# Mutations in a minibinder directed at a tail terminator protein

The target is a tail terminator protein, or possibly one domain of it. The binding site is a face of β-strands together with the loops around it.

Target sequence: MTQEFLQDAVVADLKQLFQGETLKNSAGVERRIQVFPQDLPIRAGADIEPEPVLDPEEDPDLVPEQLEEQPPEDVPEPYVIVRIPGGELPDQDTRQQVELVLVICVYDPNPNRQGFRDALHIVNAILTHYGQNGIVGRRYEVQYPIKWVTPEDDTHPYYFAGMALKLAAPAIFKEVPEP

Starting binder, a helical miniprotein of 70 residues: NKILRKVFRKFKKRAGGGLRSKILKALLKFIYKLLFDDDDDDVSDEEKFEVMEDFAELFVRIIRYHLPNQ

Here is the predicted structure of the unmutated complex.
Amino acid sequence: MTQEFLQDAVVADLKQLFQGETLKNSAGVERRIQVFPQDLPIRAGADIEPEPVLDPEEDPDLVPEQLEEQPPEDVPEPYVIVRIPGGELPDQDTRQQVELVLVICVYDPNPNRQGFRDALHIVNAILTHYGQNGIVGRRYEVQYPIKWVTPEDDTHPYYFAGMALKLAAPAIFKEVPEP
Amino acid sequence: NKILRKVFRKFKKRAGGGLRSKILKALLKFIYKLLFDDDDDDVSDEEKFEVMEDFAELFVRIIRYHLPNQ
């Protein structure tokens, strides 16, 4: 399973986890928690002029189940970016582990500095979710412990958190090597 | 930390001054802690630097998205 496939699987999984969930900003507006692969989107709605003239139902089963998403609001927060780290993060056993990094961001300009609580809410929701069922992509299992960190320095009015997910396939290639 | 200092120095002009540089520094520090702050020392300094540069590219884009030329 390639890193990109697993990235897509985690994105879809987290989109479902946060489907219909909102967080209020300082103006009292509830915003959806968005999930993006790799990076923030460029304002893609303006460039994606669909030439849709498509025969509908061309491949209903091959289309990933797209939650009918709202167009992104004008702001991306709150969001989770599911990123494949660049460079080599070698695992010495190389047991087909994939590491993904989640970058979480919320925006809260309220001078009471409580925006970190929304970032932690997202962290805790993810921790709870994988604590209940850690299988992703049908056979990859999230490894424990799941590390997470928040910045020690002030980033107001943006509040961030990061999580590291390591996923491993079971070592099952036939039967056991018990001679 | 020498790796953090090198990466920050390389990317801070692209992030911009003032609050942008402050946020870049905060983000680099926390990602380093997330990825390398344990006893997992099998990663060489060159590998750490490459990973940190990759995140610095992301963080510059995030910062410029949230704080464009303002």

All structures and binding outcomes here are predictions, with no affinity measurements behind them. Mutations always refer to the binder. Each design is built on the best design so far and compared with it.

## Design 1: I31M, K33R and Y65R

When I31M, K33R and Y65R are introduced into the starting binder, predicted binding improves. In helix 2, Met31 packs against target Val101, which isoleucine only grazed. Arg33 keeps the lysine's salt bridge to target Glu152 and adds hydrogen bonds involving Lys147 and the Thr150 backbone. In helix 3, Arg65 gives up the tyrosine's contact with target Pro76 but gains a hydrogen bond to the Pro41 backbone and a salt bridge to Asp47, despite the like charge of nearby Arg43. Any of these could contribute, and all three mutations are carried forward.

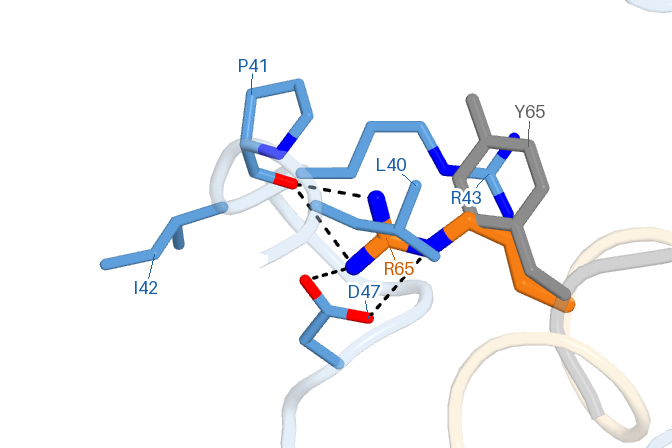
Y65R near target Leu40, Pro41, Arg43 and Asp47, with the old binder laid onto the new pose, the old side chain gray, the new one orange and target residues blue. The close-ups each come from a single predicted structure, whose polar contacts are dashed; the description keeps to bonds found in a majority of the models.

## Design 2: F30V, I62Y and L67M

The binder next receives F30V, I62Y and L67M, and predicted binding declines. Phe30 in helix 2 spans target Val149 to Pro151 and Phe160 to Gly162, whereas valine reaches only Val149 and Pro151. Tyr62 in helix 3 adds a hydrogen bond to target Tyr79, Met67 retains the leucine's contact with Tyr158, and the binder shifts. Loss of the broad aromatic contact is a plausible cause, though it is not isolated.

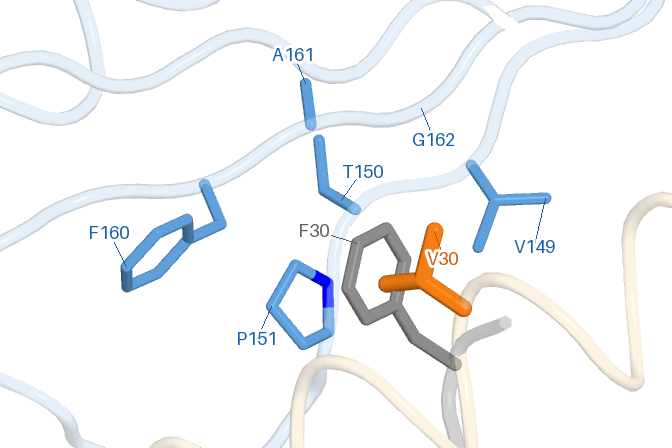
F30V beside target Val149, Pro151, Phe160 and Gly162.

## Design 3: L67F

Relative to the best design so far, the L67F variant is predicted to be the stronger binder. In the loop after helix 3, both leucine and phenylalanine lie against target Tyr158, while the neighboring binder residue His66 loses a backbone hydrogen bond to that tyrosine. An aromatic ring may pair better with Tyr158, but the contacts alone do not explain the gain. L67F joins the mutations of design 1.

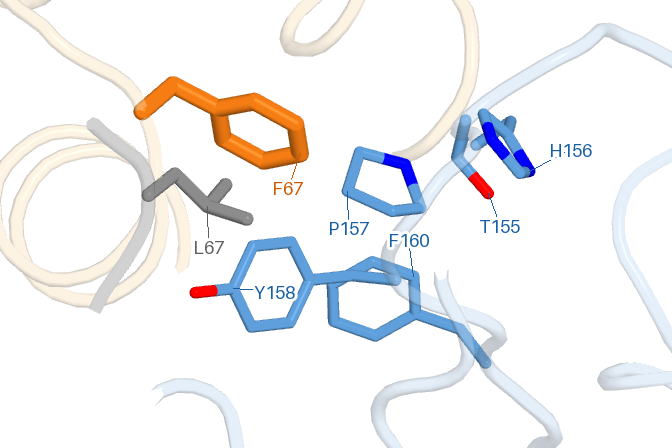
L67F near target Pro157, Tyr158 and Phe160.

## Design 4: K29L, L58A and I62V

With K29L, L58A and I62V, predicted binding becomes much worse. Leu29 in helix 2 cannot form the lysine's salt bridge to target Asp153. In helix 3, Ala58 no longer reaches target Asp39 or Arg83, and Val62 keeps Leu40 but loses Phe160. The pose moves, and binder Asp54 loses its bonds to target Arg83. Shortening two side chains on the same helix probably leaves it poorly supported, although the lost charge pair may also matter.

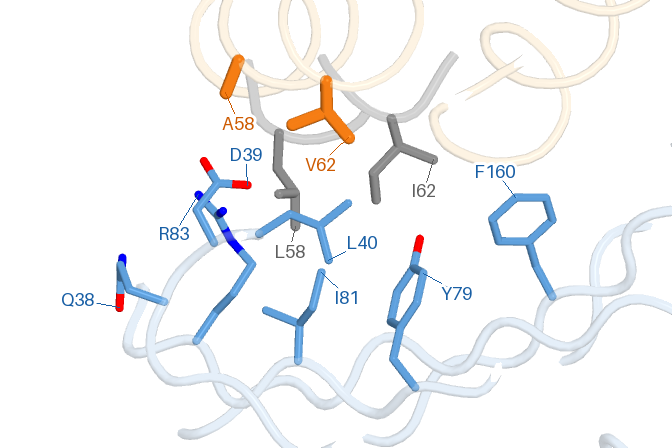
I62V and L58A facing target Asp39, Leu40, Arg83 and Phe160.

## Design 5: R20K, L58E and N69F

Introducing R20K, L58E and N69F weakens predicted binding. Neither side chain at binder position 20 makes a lasting contact, while Phe69, near the C terminus, finds new ones with the target's Leu67 and Gln70. Glu58 pairs with target Arg83 but sits close to the negative Asp39, both of which leucine packed against. The binder shifts and its Asp54 loses the salt bridge to Arg83, so the new charge may merely replace one ion pair while adding repulsion.

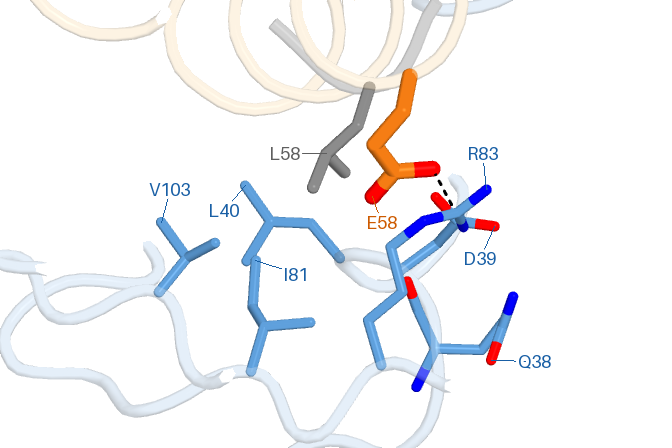
L58E near target Asp39, Ile81 and Arg83.

## Design 6: F30Y

The single mutation F30Y produces essentially no change in predicted binding. Tyrosine keeps most of the phenylalanine's packing, loses target Phe160 and gains a hydrogen bond to the Ala161 backbone. The site appears to accept either ring, with no net benefit from the hydroxyl. Phe30 is retained.

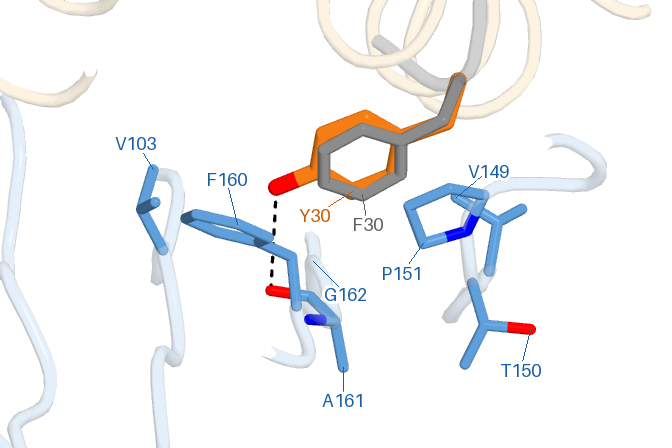
F30Y among target Val149, Pro151, Phe160, Ala161 and Gly162.

## Design 7: L27E

Against the best design so far, the L27E variant is predicted to be the weaker binder. Glutamate, like leucine, rests on target Phe160 from helix 2, but the pose changes. Binder Arg33 loses its salt bridge to target Glu152, and binder Asp54 its backbone hydrogen bond to Arg83. A carboxylate is costly to remove from water and gains little from an aromatic surface, which likely accounts for the decline.

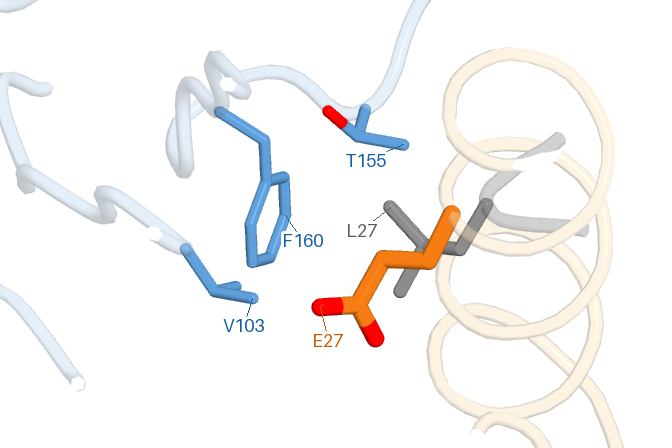
L27E near target Val103, Thr155 and Phe160.

## Design 8: R20H, R65E and H66W

For R20H, R65E and H66W together, predicted binding gets worse. Binder position 20 remains out of steady contact. Glu65 only brushes target Arg43 despite their opposite charges, giving up the arginine's contacts with Leu40, Pro41 and Pro76. Trp66 makes a backbone hydrogen bond to target Tyr158, but lacks the histidine's bond to Tyr79 and its packing on Pro76, Glu77 and Tyr158. The end of helix 3 thus loses most of its hold, probably through both substitutions there.

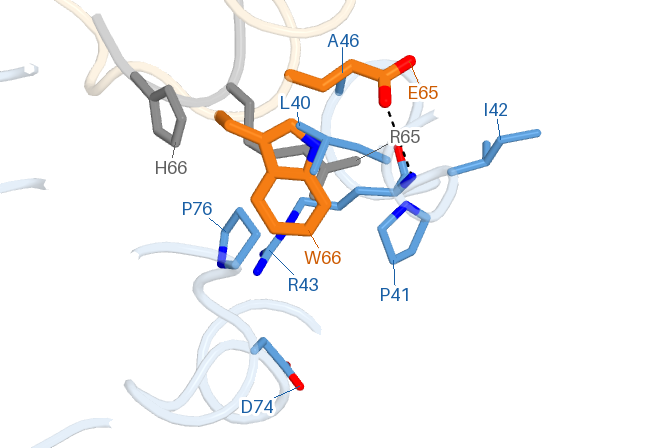
H66W and R65E near target Leu40, Pro41, Arg43 and Pro76.

## Design 9: I23Q

When I23Q is introduced, predicted binding is essentially unchanged. Both side chains extend from helix 2 to target Thr155, suggesting that this small contact does not require a hydrophobic residue. The mutation is not kept.

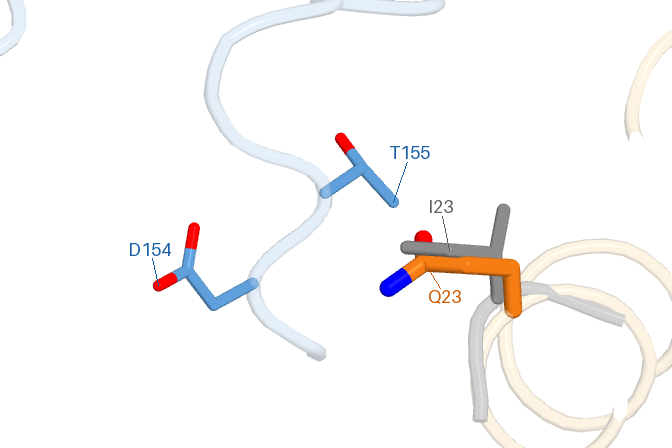
I23Q beside target Asp154 and Thr155.

## Design 10: I23M, F30Y and F55W

Combining I23M, F30Y and F55W leaves predicted binding about level. Met23 still touches target Thr155, and Tyr30 again bonds to the Ala161 backbone. In helix 3, Trp55 keeps the phenylalanine's contacts with target Arg83 and Val101 but exchanges Pro85 for Val103. The salt bridge from binder Asp54 to Arg83 is lost, so it seems dispensable in this setting. None of the three is kept.

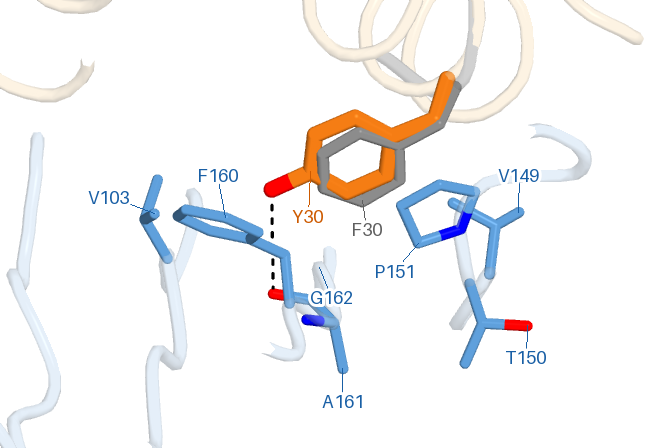
F30Y near target Val149, Thr150, Pro151 and Ala161.

## Design 11: F30E, R33Y and L34I

The variant carrying F30E, R33Y and L34I is expected to bind more weakly than the best design so far. Glu30 reaches only target Val149 and Pro151, and Tyr33 keeps none of the arginine's contacts. Ile34, also in helix 2, matches leucine across target Lys147 to Val149 and Gly162 to Ala164. As in design 2, the decline accompanies loss of the ring at position 30, although the other mutations may contribute.

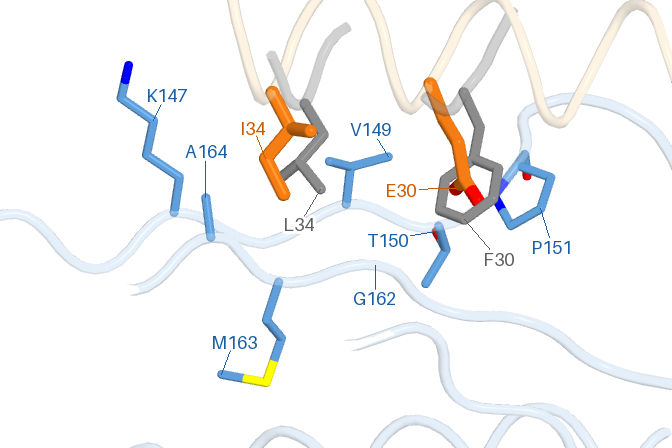
L34I and F30E against target Lys147, Val149, Pro151, Gly162 and Ala164.

## Design 12: K13E, A26V and R33H

With K13E, A26V and R33H, predicted binding stays about where it was. Position 13 in helix 1 has no stable target contact either way. Val26 in helix 2 adds target Thr155 to the alanine's contact with Asp153. His33 only skims target Val149 and Glu152, and binder Lys29 loses its salt bridge to Asp153. Either these polar contacts contribute little or another change, perhaps Val26, compensates. The mutations are not carried forward.

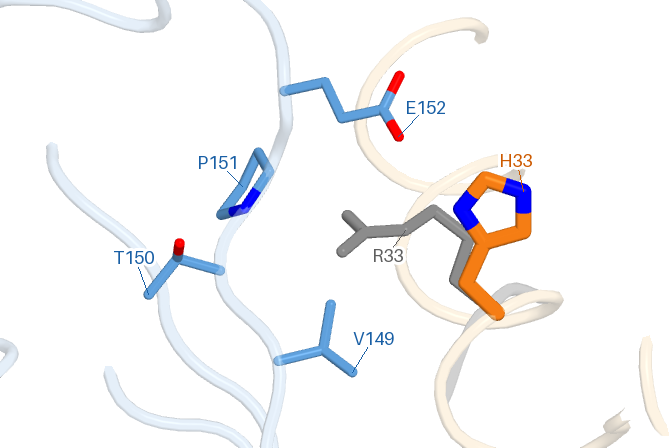
R33H beside target Val149, Thr150 and Glu152.

## Design 13: R65K

Introducing R65K has little effect on predicted binding. Lysine retains packing on target Leu40 and Pro76 and bonds to the backbone of Asp74 instead of Pro41. Either long, positive side chain seems able to cover this surface and find a backbone carbonyl. Arg65 is retained.

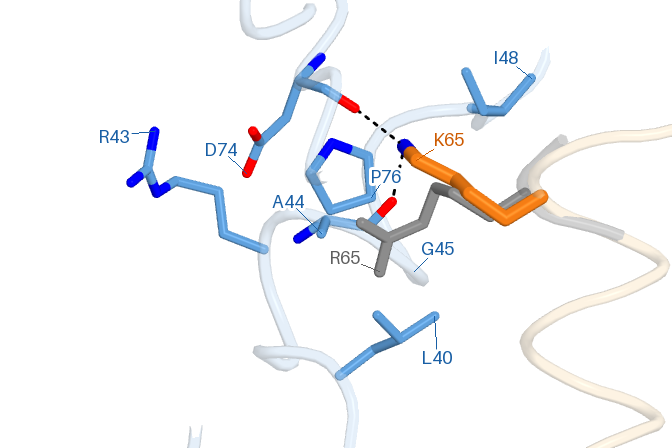
R65K near target Leu40, Arg43, Asp74 and Pro76.

## Design 14: I23T

The mutation I23T gives no appreciable change in predicted binding. The smaller, polar threonine still meets target Thr155, consistent with the tolerance seen for glutamine. Ile23 stays in place.

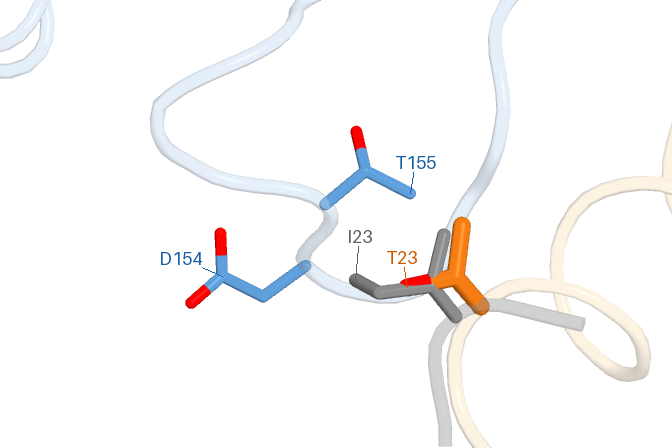
I23T beside target Asp154 and Thr155.

## Design 15: R14T, M31Y and H66Y

Compared with the best design so far, the variant with R14T, M31Y and H66Y is predicted to be a far weaker binder. Thr14 in helix 1 loses only a glancing contact with target Pro52. Tyr31 extends beyond target Val101 to Val103 and Gly162 and bonds to the Leu102 and Ala161 backbone, but binder Phe30 and Arg33 lose contacts, suggesting crowding. Tyr66 keeps only target Pro76, without the histidine's hydrogen bond to Tyr79. Either new tyrosine, or both, could underlie the drop.

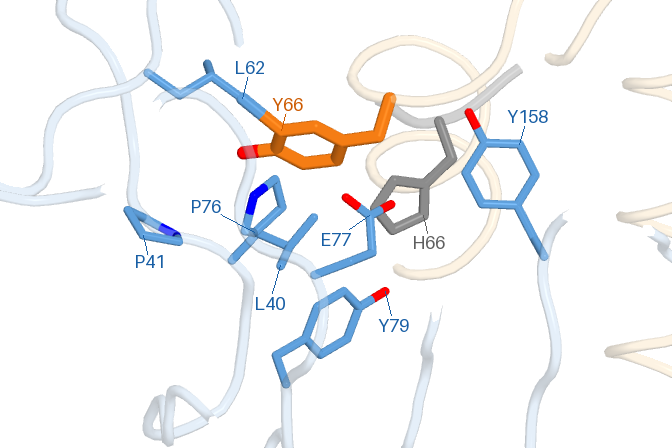
H66Y near target Pro76, Glu77, Tyr79 and Tyr158.

## Design 16: L27N, D54N and L58Y

Turning to L27N, D54N and L58Y, predicted binding gets worse. Asn27 places a polar amide on target Phe160, where leucine lay, and Asn54 in helix 3 loses the aspartate's bonds to Arg83. Tyr58 keeps the leucine's partners and adds a hydrogen bond to the target's Gln38 backbone, but the pose shifts. Polarity at position 27 is a plausible liability given design 7, though the three effects cannot be separated.

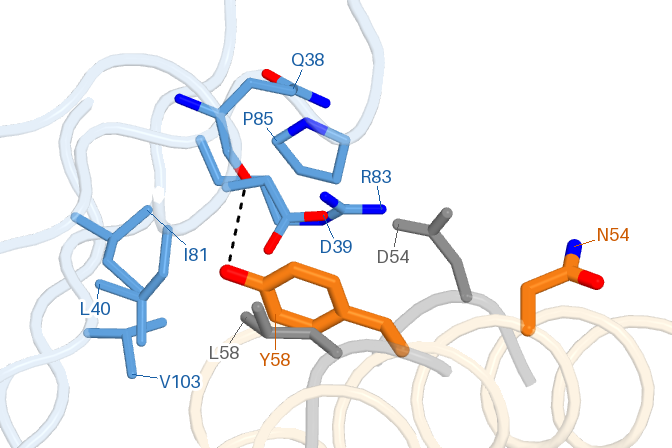
L58Y and D54N near target Gln38, Asp39 and Arg83.

## The best design and what the target favors

The best design overall is design 3, carrying I31M, K33R, Y65R and L67F. Its interface is modelled with confidence, and it is predicted to bind far better than the starting binder.

Final sequence: NKILRKVFRKFKKRAGGGLRSKILKALLKFMYRLLFDDDDDDVSDEEKFEVMEDFAELFVRIIRRHFPNQ

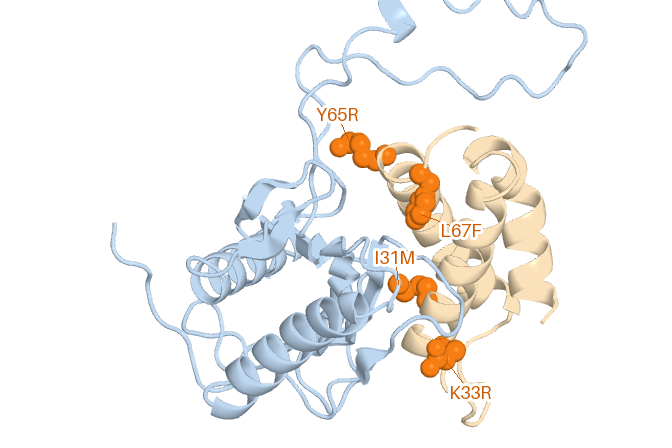
The final complex, with the target pale blue, the binder pale orange and side chains that differ from the start as orange spheres.

On binder helix 2, the predictions favor hydrophobic side chains against the target's strands. These are leucine at 27 on Phe160, phenylalanine or tyrosine at 30 across Val149 to Pro151 and Gly162, methionine at 31 on Val101, and leucine at 34 between Lys147 and Ala164. Binder position 23 tolerates polar residues, and Arg33 appears replaceable despite its polar contacts.

On helix 3, they favor an aromatic residue at 55, leucine at 58 against target Asp39 and Arg83, and isoleucine at 62 between Leu40 and Phe160. Arginine or lysine suits binder position 65, histidine at 66 bonds to target Tyr79, and phenylalanine at 67 is preferred to leucine against Tyr158.

The clearest change to avoid is a negative charge at binder position 27. Designs mutated at several sites also argue, less directly, against removing the ring at 30, replacing Leu58 or Ile62, placing glutamate at 65, or enlarging Met31 or His66. Added hydrogen bonds or salt bridges do not by themselves improve predicted binding, and the predictions favor preserving the hydrophobic fit of both helices.